A tryptophan in one of the target's helices is the most distinctive residue of this site, lying next to a lysine and close to a short strand and a glutamate-bearing helix. The target is a Thermoprotei protein containing a type IV restriction endonuclease Mrr domain, and the binder is a nanobody, numbered sequentially rather than by an antibody scheme. All structures and outcomes here are computational predictions, untested by experiment.

Target: MKEKSSSLNFLEMMLTVNRFQLLSALKKLDGIEVMEDSVKVDNRVKLVISALKIGINPKTISKYLDWKEFEDEVARIFEEAGFIIAKNFRTNEPKRTETDIIALKEGIVLAIDCKHWDLSKSIASSYKNAALKHVERVAKLIESEKFMKWLVKWETKRDILVVPVLITLSSRPGGFINGVISVPISYISNFAQNMDVWIDQAGQFNVEIKRVTISKLPRP

Starting nanobody: EVQLVESGGGVVQPGGSLRLSCAASGSTFSGLYIAWYRQAPGKQRELVALISSLGNTYSADSVKGRFTISRVNAKDTVYLQMNSLRPEDTALYYCYMDEGRNPDGPEYWGQGTLVTVSS

The predicted pose of the binder on its target:
């Protein structure tokens, strides 16, 4: 599973399946390239996402994710959906913060925290704590001059919504919890493409959406 | 050391077209966000169009449908095709480049190319 390529003959032996059964299973997955006698992993995160969509246990899969690969793929999915991306957005003034991903599109900023862990995350207190911390992180983020300078670089609208988002490795559908939008990684593409629907509903469920008014324009 | 050089500006009548070019020296465009900004007399610099590292494009509402940004990574060149030009498009146009996804990365500006739209 962690190797970049594997022989189809080897996989048939290890899994005790015939070639038809193996190819049928591989056909349901993304992030791999099936060749005449082998299979190669092109994108491990896409493989994991597609495996989650067909019902493979998140706990089993989580040990094969790399934190950096996870964040990179999340960023790529939003960028493909037309968002402008900043990763690992760090501020020191007026307060210290680090936001995993900031995604901007049409006057909406998604402040994204990626939870990568071997968590089945049916543990409600873990999700609540992560959500509360992220709401606080967003409140600090919007106070920074660095964030404002970044916004005016890429956005021409004066009124910006900043929405706290958690990305999880849960197999359950997303929701609105403790002030944030929670999105399972398997639903990221749907969320990115249908963000307006999610945002329209978010206010009714007490998501801590912040409004920022741009008062200054960028300088060269 | 990276340098950006714009070209293609000039004087054109309303309704006319121009194609701006931005060429990089000392680095490649691969993996970068590239944008065109403009500054009209007496106004602040504003974003006109951008193209992401993946080739996704955005244009400001004021130029949407009239201006098209494109890139040719093999030539390290970005273009801005400007059609249906209006007098309010008169401005100094700047090429801009940064590492997009890295907010702490270096930023590069060209010196600008002048576009004048007058009858």
């Amino acid at each position: 599973m962690k190797e970049k390529s594997s022989s189809l003959n080897f996989l048939e032996m290890m899994l005790t399946v015939n070639r038809f059964q193996l190819l049928s299973a591989l056909k349901k997955l993304d992030g791999i390239e099936v060749m005449e006698d082998s299979v190669k992993v092109d994108n491990r995160v896409k493989l994991v996402i597609s495996a989650l969509k067909i019902g493979i246990n998140p706990k089993t899969i989580s040990k094969y994710l790399d934190w950096k690969e996870f964040e990179d793929e999340v960023a790529r999915i939003f960028e493909e959906a037309g968002f402008i991306i900043a990763k690992n957005f760090r501020t020191n003034e007026p307060k210290r913060t680090e936001t995993d991903i900031i995604a901007l599109k049409e006057g909406i900023v998604l402040a994204i925290d990626c939870k990568h862990w071997d968590l089945s995350k049916s543990i409600a207190s873990s999700y609540k704590n992560a959500a509360l911390k992220h709401v606080e992180r967003v409140a600090k983020l919007i106070e920074s001059e660095k964030f404002m300078k970044w916004l005016v670089k890429w956005e021409t609208k004066r009124d910006i919504l900043v929405v706290p988002v958690l990305i999880t490795l849960s197999s359950r559908p997303g929701g609105f919890i403790n002030g944030v939008i929670s999105v399972p990684i398997s639903y990221i593409s749907n969320f990115a493409q249908n963000m307006d629907v999610w945002i329209d509903q978010a206010g009714q469920f007490n998501v801590e959406i912040k409004r920022v008014t741009i008062s200054k324009l960028p300088r060269p | 050391e990276v340098q950006l050089v714009e070209s293609g500006g000039g004087v054109v009548q309303p309704g006319g077209s121009l194609r701006l070019s931005c060429a990089a020296s000392g680095s490649t465009f691969s993996g970068l966000y590239i944008a065109w900004y403009r500054q009209a007399p007496g106004k602040q610099r504003e974003l006109v169009a951008l193209i992401s590292s993946l080739g996704n494009t955005y244009s400001a509402d004021s130029v949407k449908g009239r201006f098209t940004i494109s890139r040719v990574n093999a030539k390290d060149t970005v273009y801005l095709q400007m059609n249906s030009l209006r007098p309010e498009d008169t401005a100094l146009y700047y090429c801009y480049m940064d590492e997009g996804r890295n907010p702490d990365g270096p930023e590069y500006w060209g010196q600008g190319t002048l576009v004048t739209v007058s009858s």

That tryptophan is W154, and the binder surrounds it with Y33, L47, L50, Y96 and D98. Binder Y33 also reaches target E79 and the strand at I84 and I85. CDR2 approaches E79, while CDR3 follows the strand and forms salt bridges with target E79, K146 and K153. Each variant is built on the best design so far, called the parent, and compared with it.

## Position 54 in CDR2

L54V gives a better predicted binder. The shorter valine lies against target E79 just as the leucine does, and binder Q44 picks up a hydrogen bond to the backbone of target K216. That bond is far from the mutation, and the local contacts do not explain the gain. This variant becomes the parent.

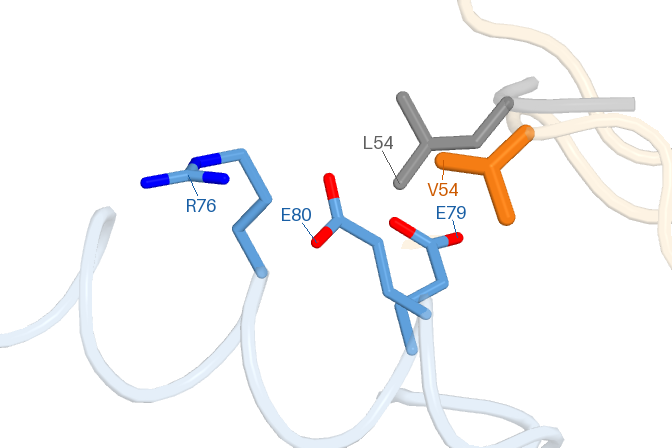
Binder L54V beside target R76, E79 and E80, with the old side chain gray, the new one orange and target residues blue. Only one of the repeated predictions is pictured each time, with dashes for its possible hydrogen bonds; the discussion ignores those that don't recur across predictions.

## CDR1 and CDR2 together

With Y33A/A35M/L50Y/N56R, predicted affinity is much lower. The complex cannot be modelled reliably, so only the old contacts are known. Alanine removes the ring that spans target E79, I84 and W154, while bulkier residues replace A35 and L50 beside W154, and N56 at the E79 backbone. No one mutation can be blamed, and the parent stays.

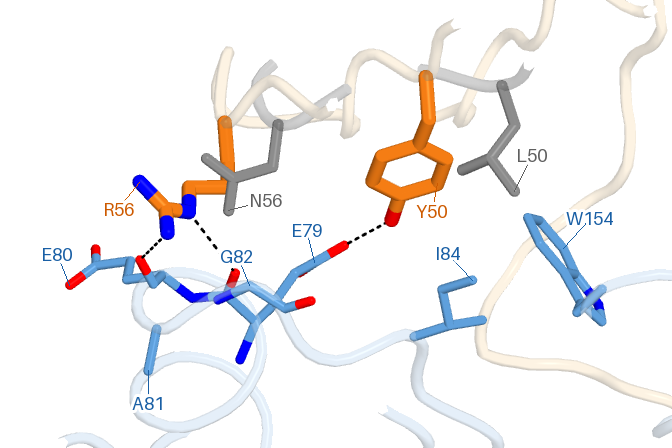
The N56R and L50Y mutations, with target E79, G82, I84 and W154.

## Valine at 33

Y33V makes a poorer predicted binder. In the parent, this CDR1 tyrosine lies against target E79, I84 and W154 and hydrogen-bonds to E79 and the I85 backbone. Valine retains contact only with W154, and seems too short to cover the patch in this setting. The tyrosine stays.

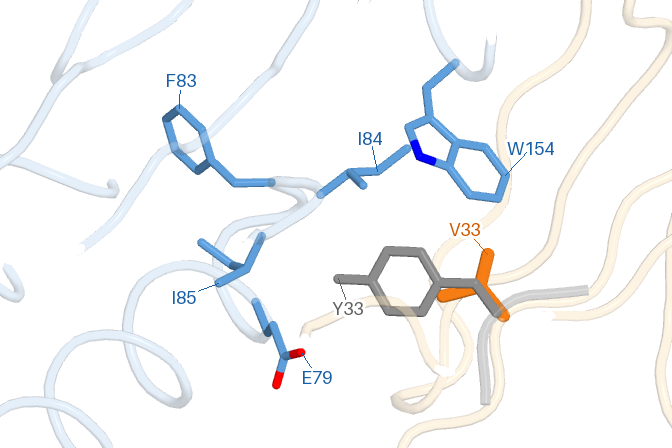
Y33V among target E79, I84, I85 and W154.

## Glycine at 52

Predicted affinity is essentially unchanged by S52G. This CDR2 serine only grazes target E79, and glycine makes no lasting contact. Binder N56 moves its hydrogen bond from the backbone of E79 to that of F83, binder R101 meets target A75, and the Q44 bond is lost. The serine appears to contribute little, but the variant offers no advance and is set aside.

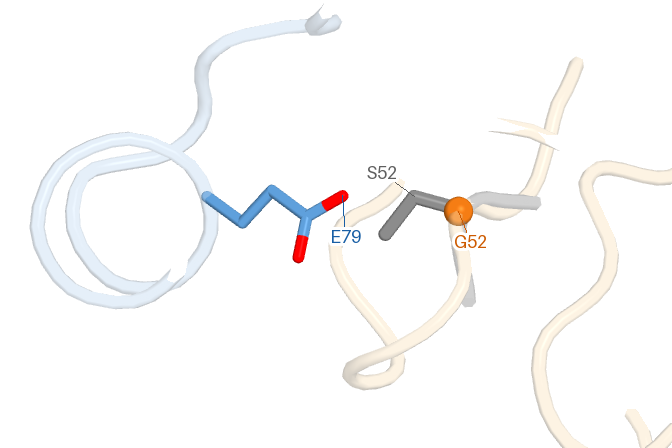
S52G next to target E79.

## Arginine at 58

Y58R is about as good a predicted binder as the parent. The CDR2 tyrosine hydrogen-bonds to target T156, whereas arginine forms a salt bridge with E155 and bonds to the backbones of G82 and L104. Elsewhere, binder L47 meets E155, Q44 loses its bond, and binder R101 sits near the like-charged target K87. These changes may offset one another, and the tyrosine is retained.

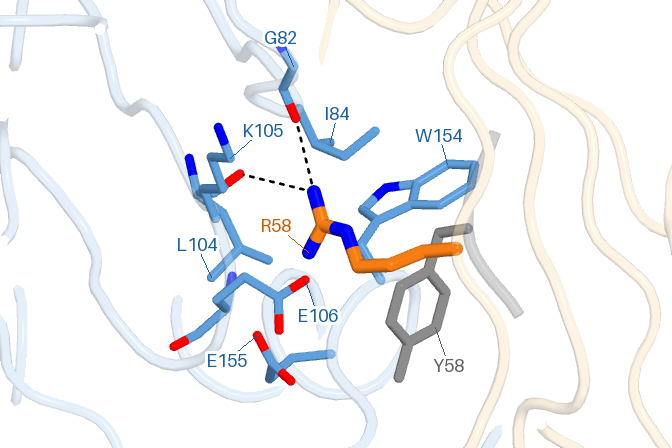
Y58R with target G82, L104 and E155.

## Tyrosine at 107

E107Y lowers predicted affinity. The CDR3 glutamate forms a salt bridge with target K153, and the neutral tyrosine finds no stable contact to replace it. Binder R45 gains a contact with target R219, but losing the charge pair probably matters more. The parent is unchanged.

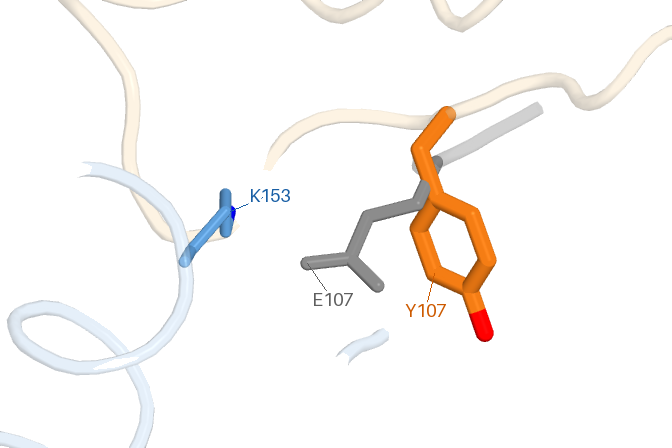
E107Y and target K153.

## Glutamine at 53

The S53Q variant is a poorer predicted binder. This CDR2 serine hydrogen-bonds to target E79, while glutamine merely rests against it, and binder Y33 loses its own packing there. The longer side chain may crowd a glutamate that several binder residues share. Serine stays.

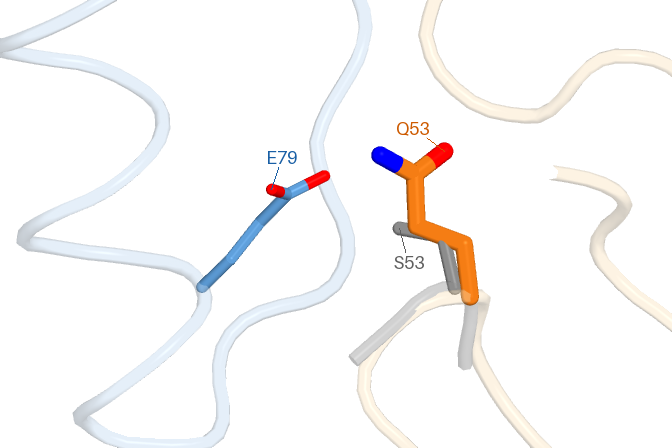
S53Q beside target E79.

## CDR1 and CDR3 together

For Y33R/R101V/D104P/E107D, predicted affinity is far lower, and no dependable binding mode emerges. In the parent, binder R101, D104 and E107 form salt bridges with target E79, K146 and K153, respectively. The variant removes the charges at 101 and 104, shortens the acid at 107 and puts a positive charge by the hydrophobic I84 and W154. Any of these could contribute, and none is carried forward.

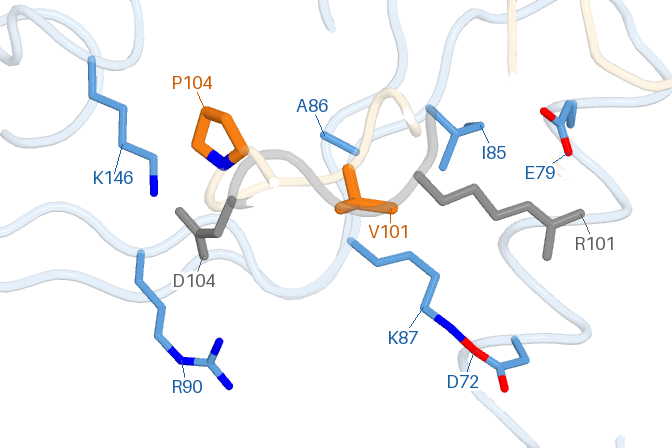
R101V and D104P laid onto the parent's pose, with target D72, E79, K87 and K146.

## Tryptophan at 103

P103W yields a much poorer predicted binder. The CDR3 proline fits against target A86 and F89, but the tryptophan variant cannot be placed on the target with confidence. The large indole may not fit there, or the loop may need proline's restricted backbone to hold its shape. Proline is kept.

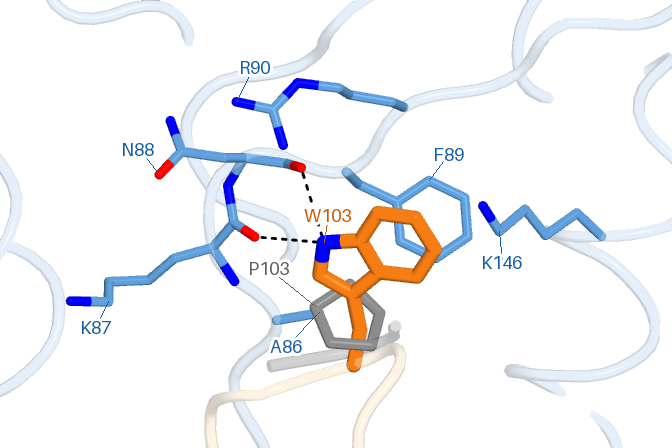
P103W near target A86, K87 and F89.

## Glutamate at 96

Predicted affinity is much lower with Y96E. At the base of CDR3, the tyrosine lies against target K153 and W154 and hydrogen-bonds to the lysine. A glutamate could in principle pair with K153, yet no reliable complex results. The likely costs are the lost aromatic surface and a charge partly buried beside W154, so the parent stands.

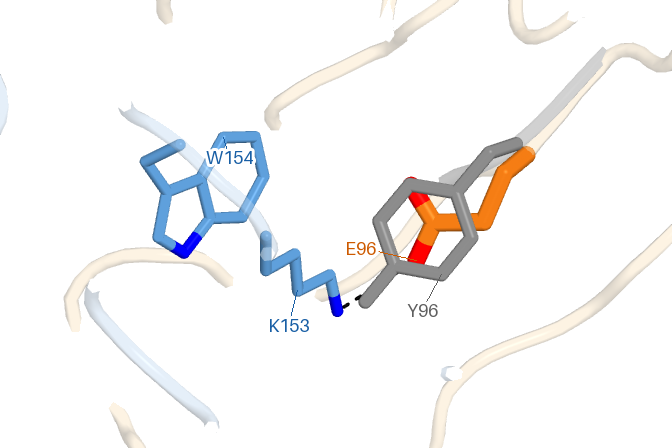
Y96E with target K153 and W154.

## Lysine at 52

S52K is a poorer predicted binder than the parent. Where serine just brushes target E79, lysine reaches G82 and I84 and hydrogen-bonds to the G82 backbone. The added contacts do not account for the drop, though confining a flexible, charged side chain beside I84 may cost more than it returns. The mutation is dropped.

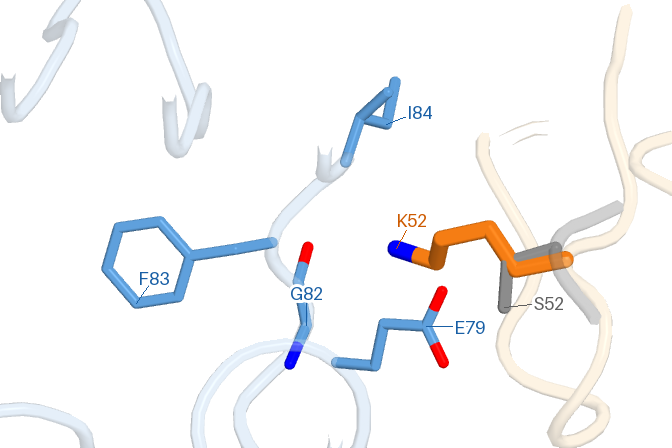
S52K among target E79, G82, F83 and I84.

## Isoleucine at 33

Y33I leaves predicted affinity about level. Isoleucine gives up the tyrosine's hydrogen bonds and its contact with target E79, but still covers I84 and W154. Binder S53 loses its bond to E79, while binder R101 trades packing on I85 for a backbone bond and lies close to target K87. Since valine misses I84 in this same parent, hydrophobic coverage may matter more than the hydroxyl. The parent keeps its tyrosine.

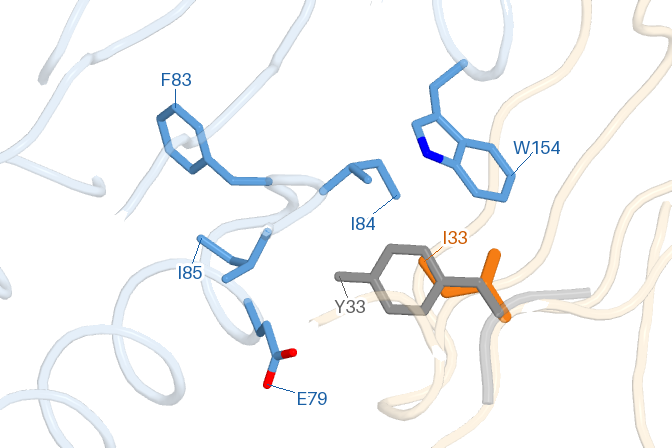
Y33I with target E79, I84, I85 and W154.

## Tryptophan at 107

With E107W, predicted affinity is lower. The indole only skims target K153, where glutamate makes a salt bridge. Both aromatic replacements now point to a preference for negative charge here, and glutamate remains.

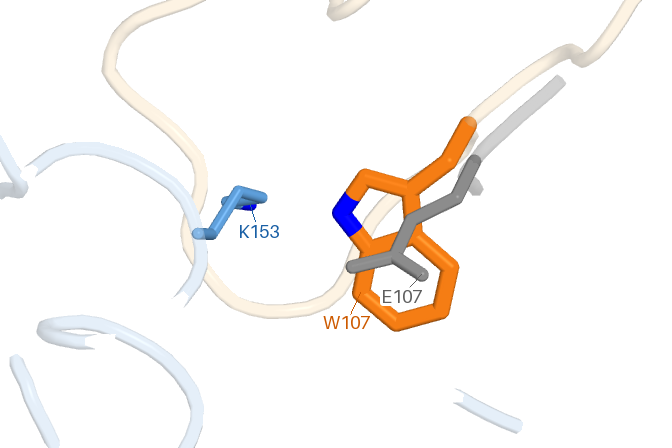
E107W beside target K153.

## Tryptophan at 33

Y33W produces a far poorer predicted binder. Like tyrosine, tryptophan contacts target E79, I84 and W154 and hydrogen-bonds to E79. The bond to the I85 backbone goes, but isoleucine also lacks it without penalty, so the contacts do not explain the loss. The larger ring system may strain the fit, and it is not adopted.

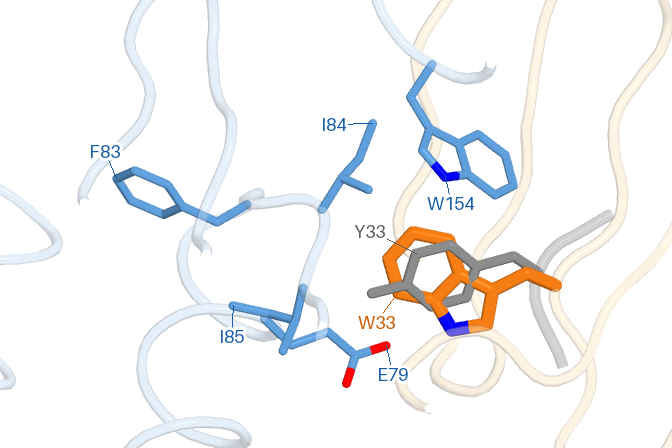
Y33W against target E79, I84, I85 and W154.

## Tryptophan at 50

L50W raises predicted affinity. The new CDR2 side chain preserves leucine's contacts with target I84 and W154 and adds a hydrogen bond to the W154 backbone. Binder L47, N56 and R101 gain contacts with target E155, G82 and A75, respectively, while Q44 and S53 lose their hydrogen bonds. The indole plausibly suits this spot by offering both a broad hydrophobic face and an NH donor. This variant is the new parent.

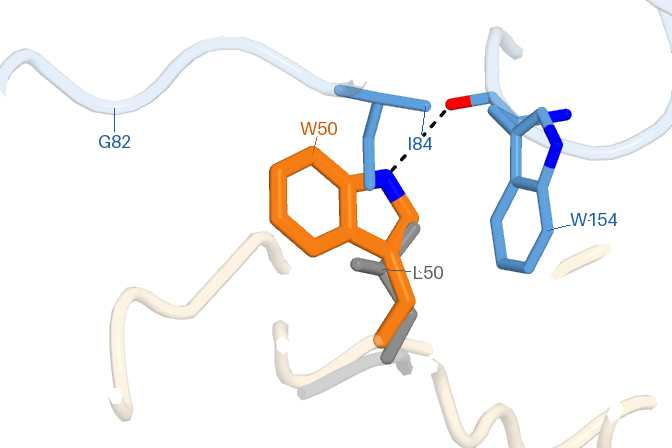
L50W with target G82, I84 and W154.

## Across the CDRs

Y33P/S53K/N56K/P103F is a much poorer predicted binder, with no trustworthy model of the complex. It removes the tyrosine spanning target E79, I84 and W154, puts lysines at the CDR2 positions near E79, and replaces the proline against A86 and F89 with an aromatic ring. That last change echoes P103W, but the effects cannot be separated. The parent stays.

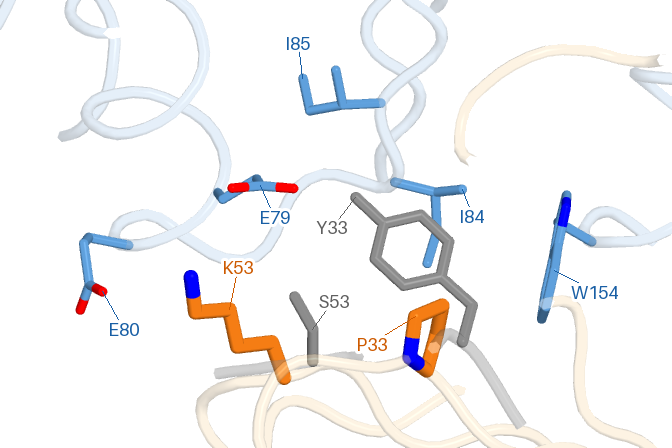
Y33P and S53K near target E79, E80, I84 and W154.

## Around positions 33 and 100

With G31N/Y33V/I34M/G100N, predicted affinity is higher. Binder positions 31 and 34 in CDR1 make no lasting target contact before or after. V33 lacks the tyrosine's hydrogen bonds but this time touches both target I84 and W154. In CDR3, N100 hydrogen-bonds to the backbone of target I85, taking over a role of Y33 where glycine hardly made contact. Binder Y58 gains packing on E155, while V54 and R101 lose theirs on E79, and W109 leaves P220.

Y33V alone lowers predicted affinity in the earlier parent, so context evidently matters. W50 or N100 may compensate for the smaller side chain, but no variant tests this. The whole set is carried forward.

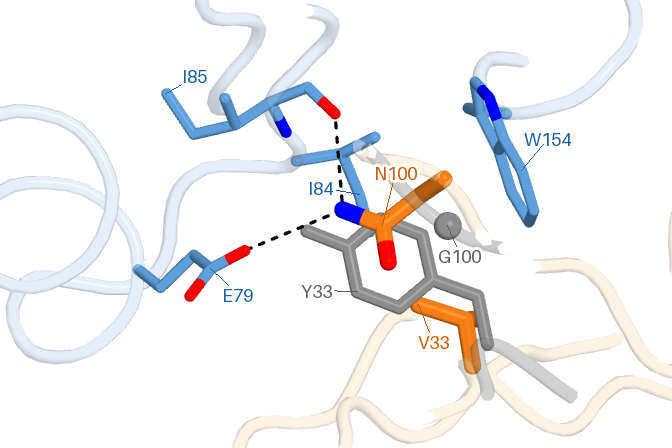
Y33V and G100N with target E79, I84, I85 and W154.

## What the target wants

This last variant is the best overall. It carries G31N/Y33V/I34M/L50W/L54V/G100N and is a far better predicted binder than the starting nanobody, with a confidently modelled interface.

Final nanobody: EVQLVESGGGVVQPGGSLRLSCAASGSTFSNLVMAWYRQAPGKQRELVAWISSVGNTYSADSVKGRFTISRVNAKDTVYLQMNSLRPEDTALYYCYMDENRNPDGPEYWGQGTLVTVSS

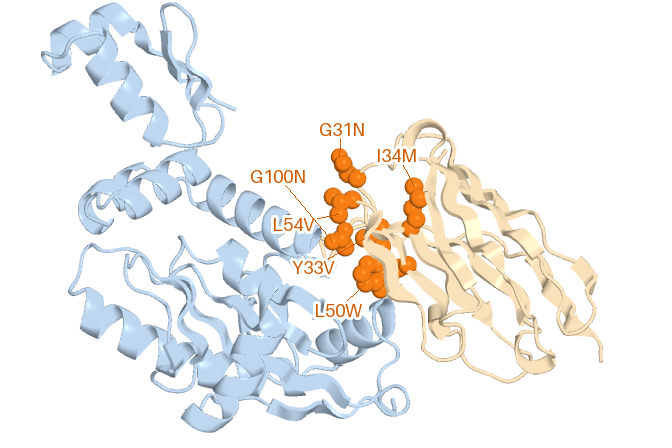
The final complex, with the target pale blue, the binder pale orange and side chains that differ from the start as orange spheres.

The predictions favor hydrophobic cover over target I84 and W154, with tryptophan at binder position 50 and tyrosine at 96 against W154 and K153. Position 33 accepts tyrosine or isoleucine, and valine in the final setting, where it also reaches I84. Along the target strand, the favored design uses N100 and R101 for backbone hydrogen bonds and a compact proline at 103 against A86 and F89.

Around this core, the models favor complementary charges: binder D98 and E107 with target K153, D104 with K146, and R101 with D72 and E79. Of these, only E107 is tested on its own. Small residues suit 52 and 53, valine is preferred to leucine at 54, and 58 takes tyrosine or arginine.

The predictions argue against tryptophan at 33 or 103, glutamate at 96, aromatics at 107, and long side chains at 52 or 53, even where the replacement adds contacts.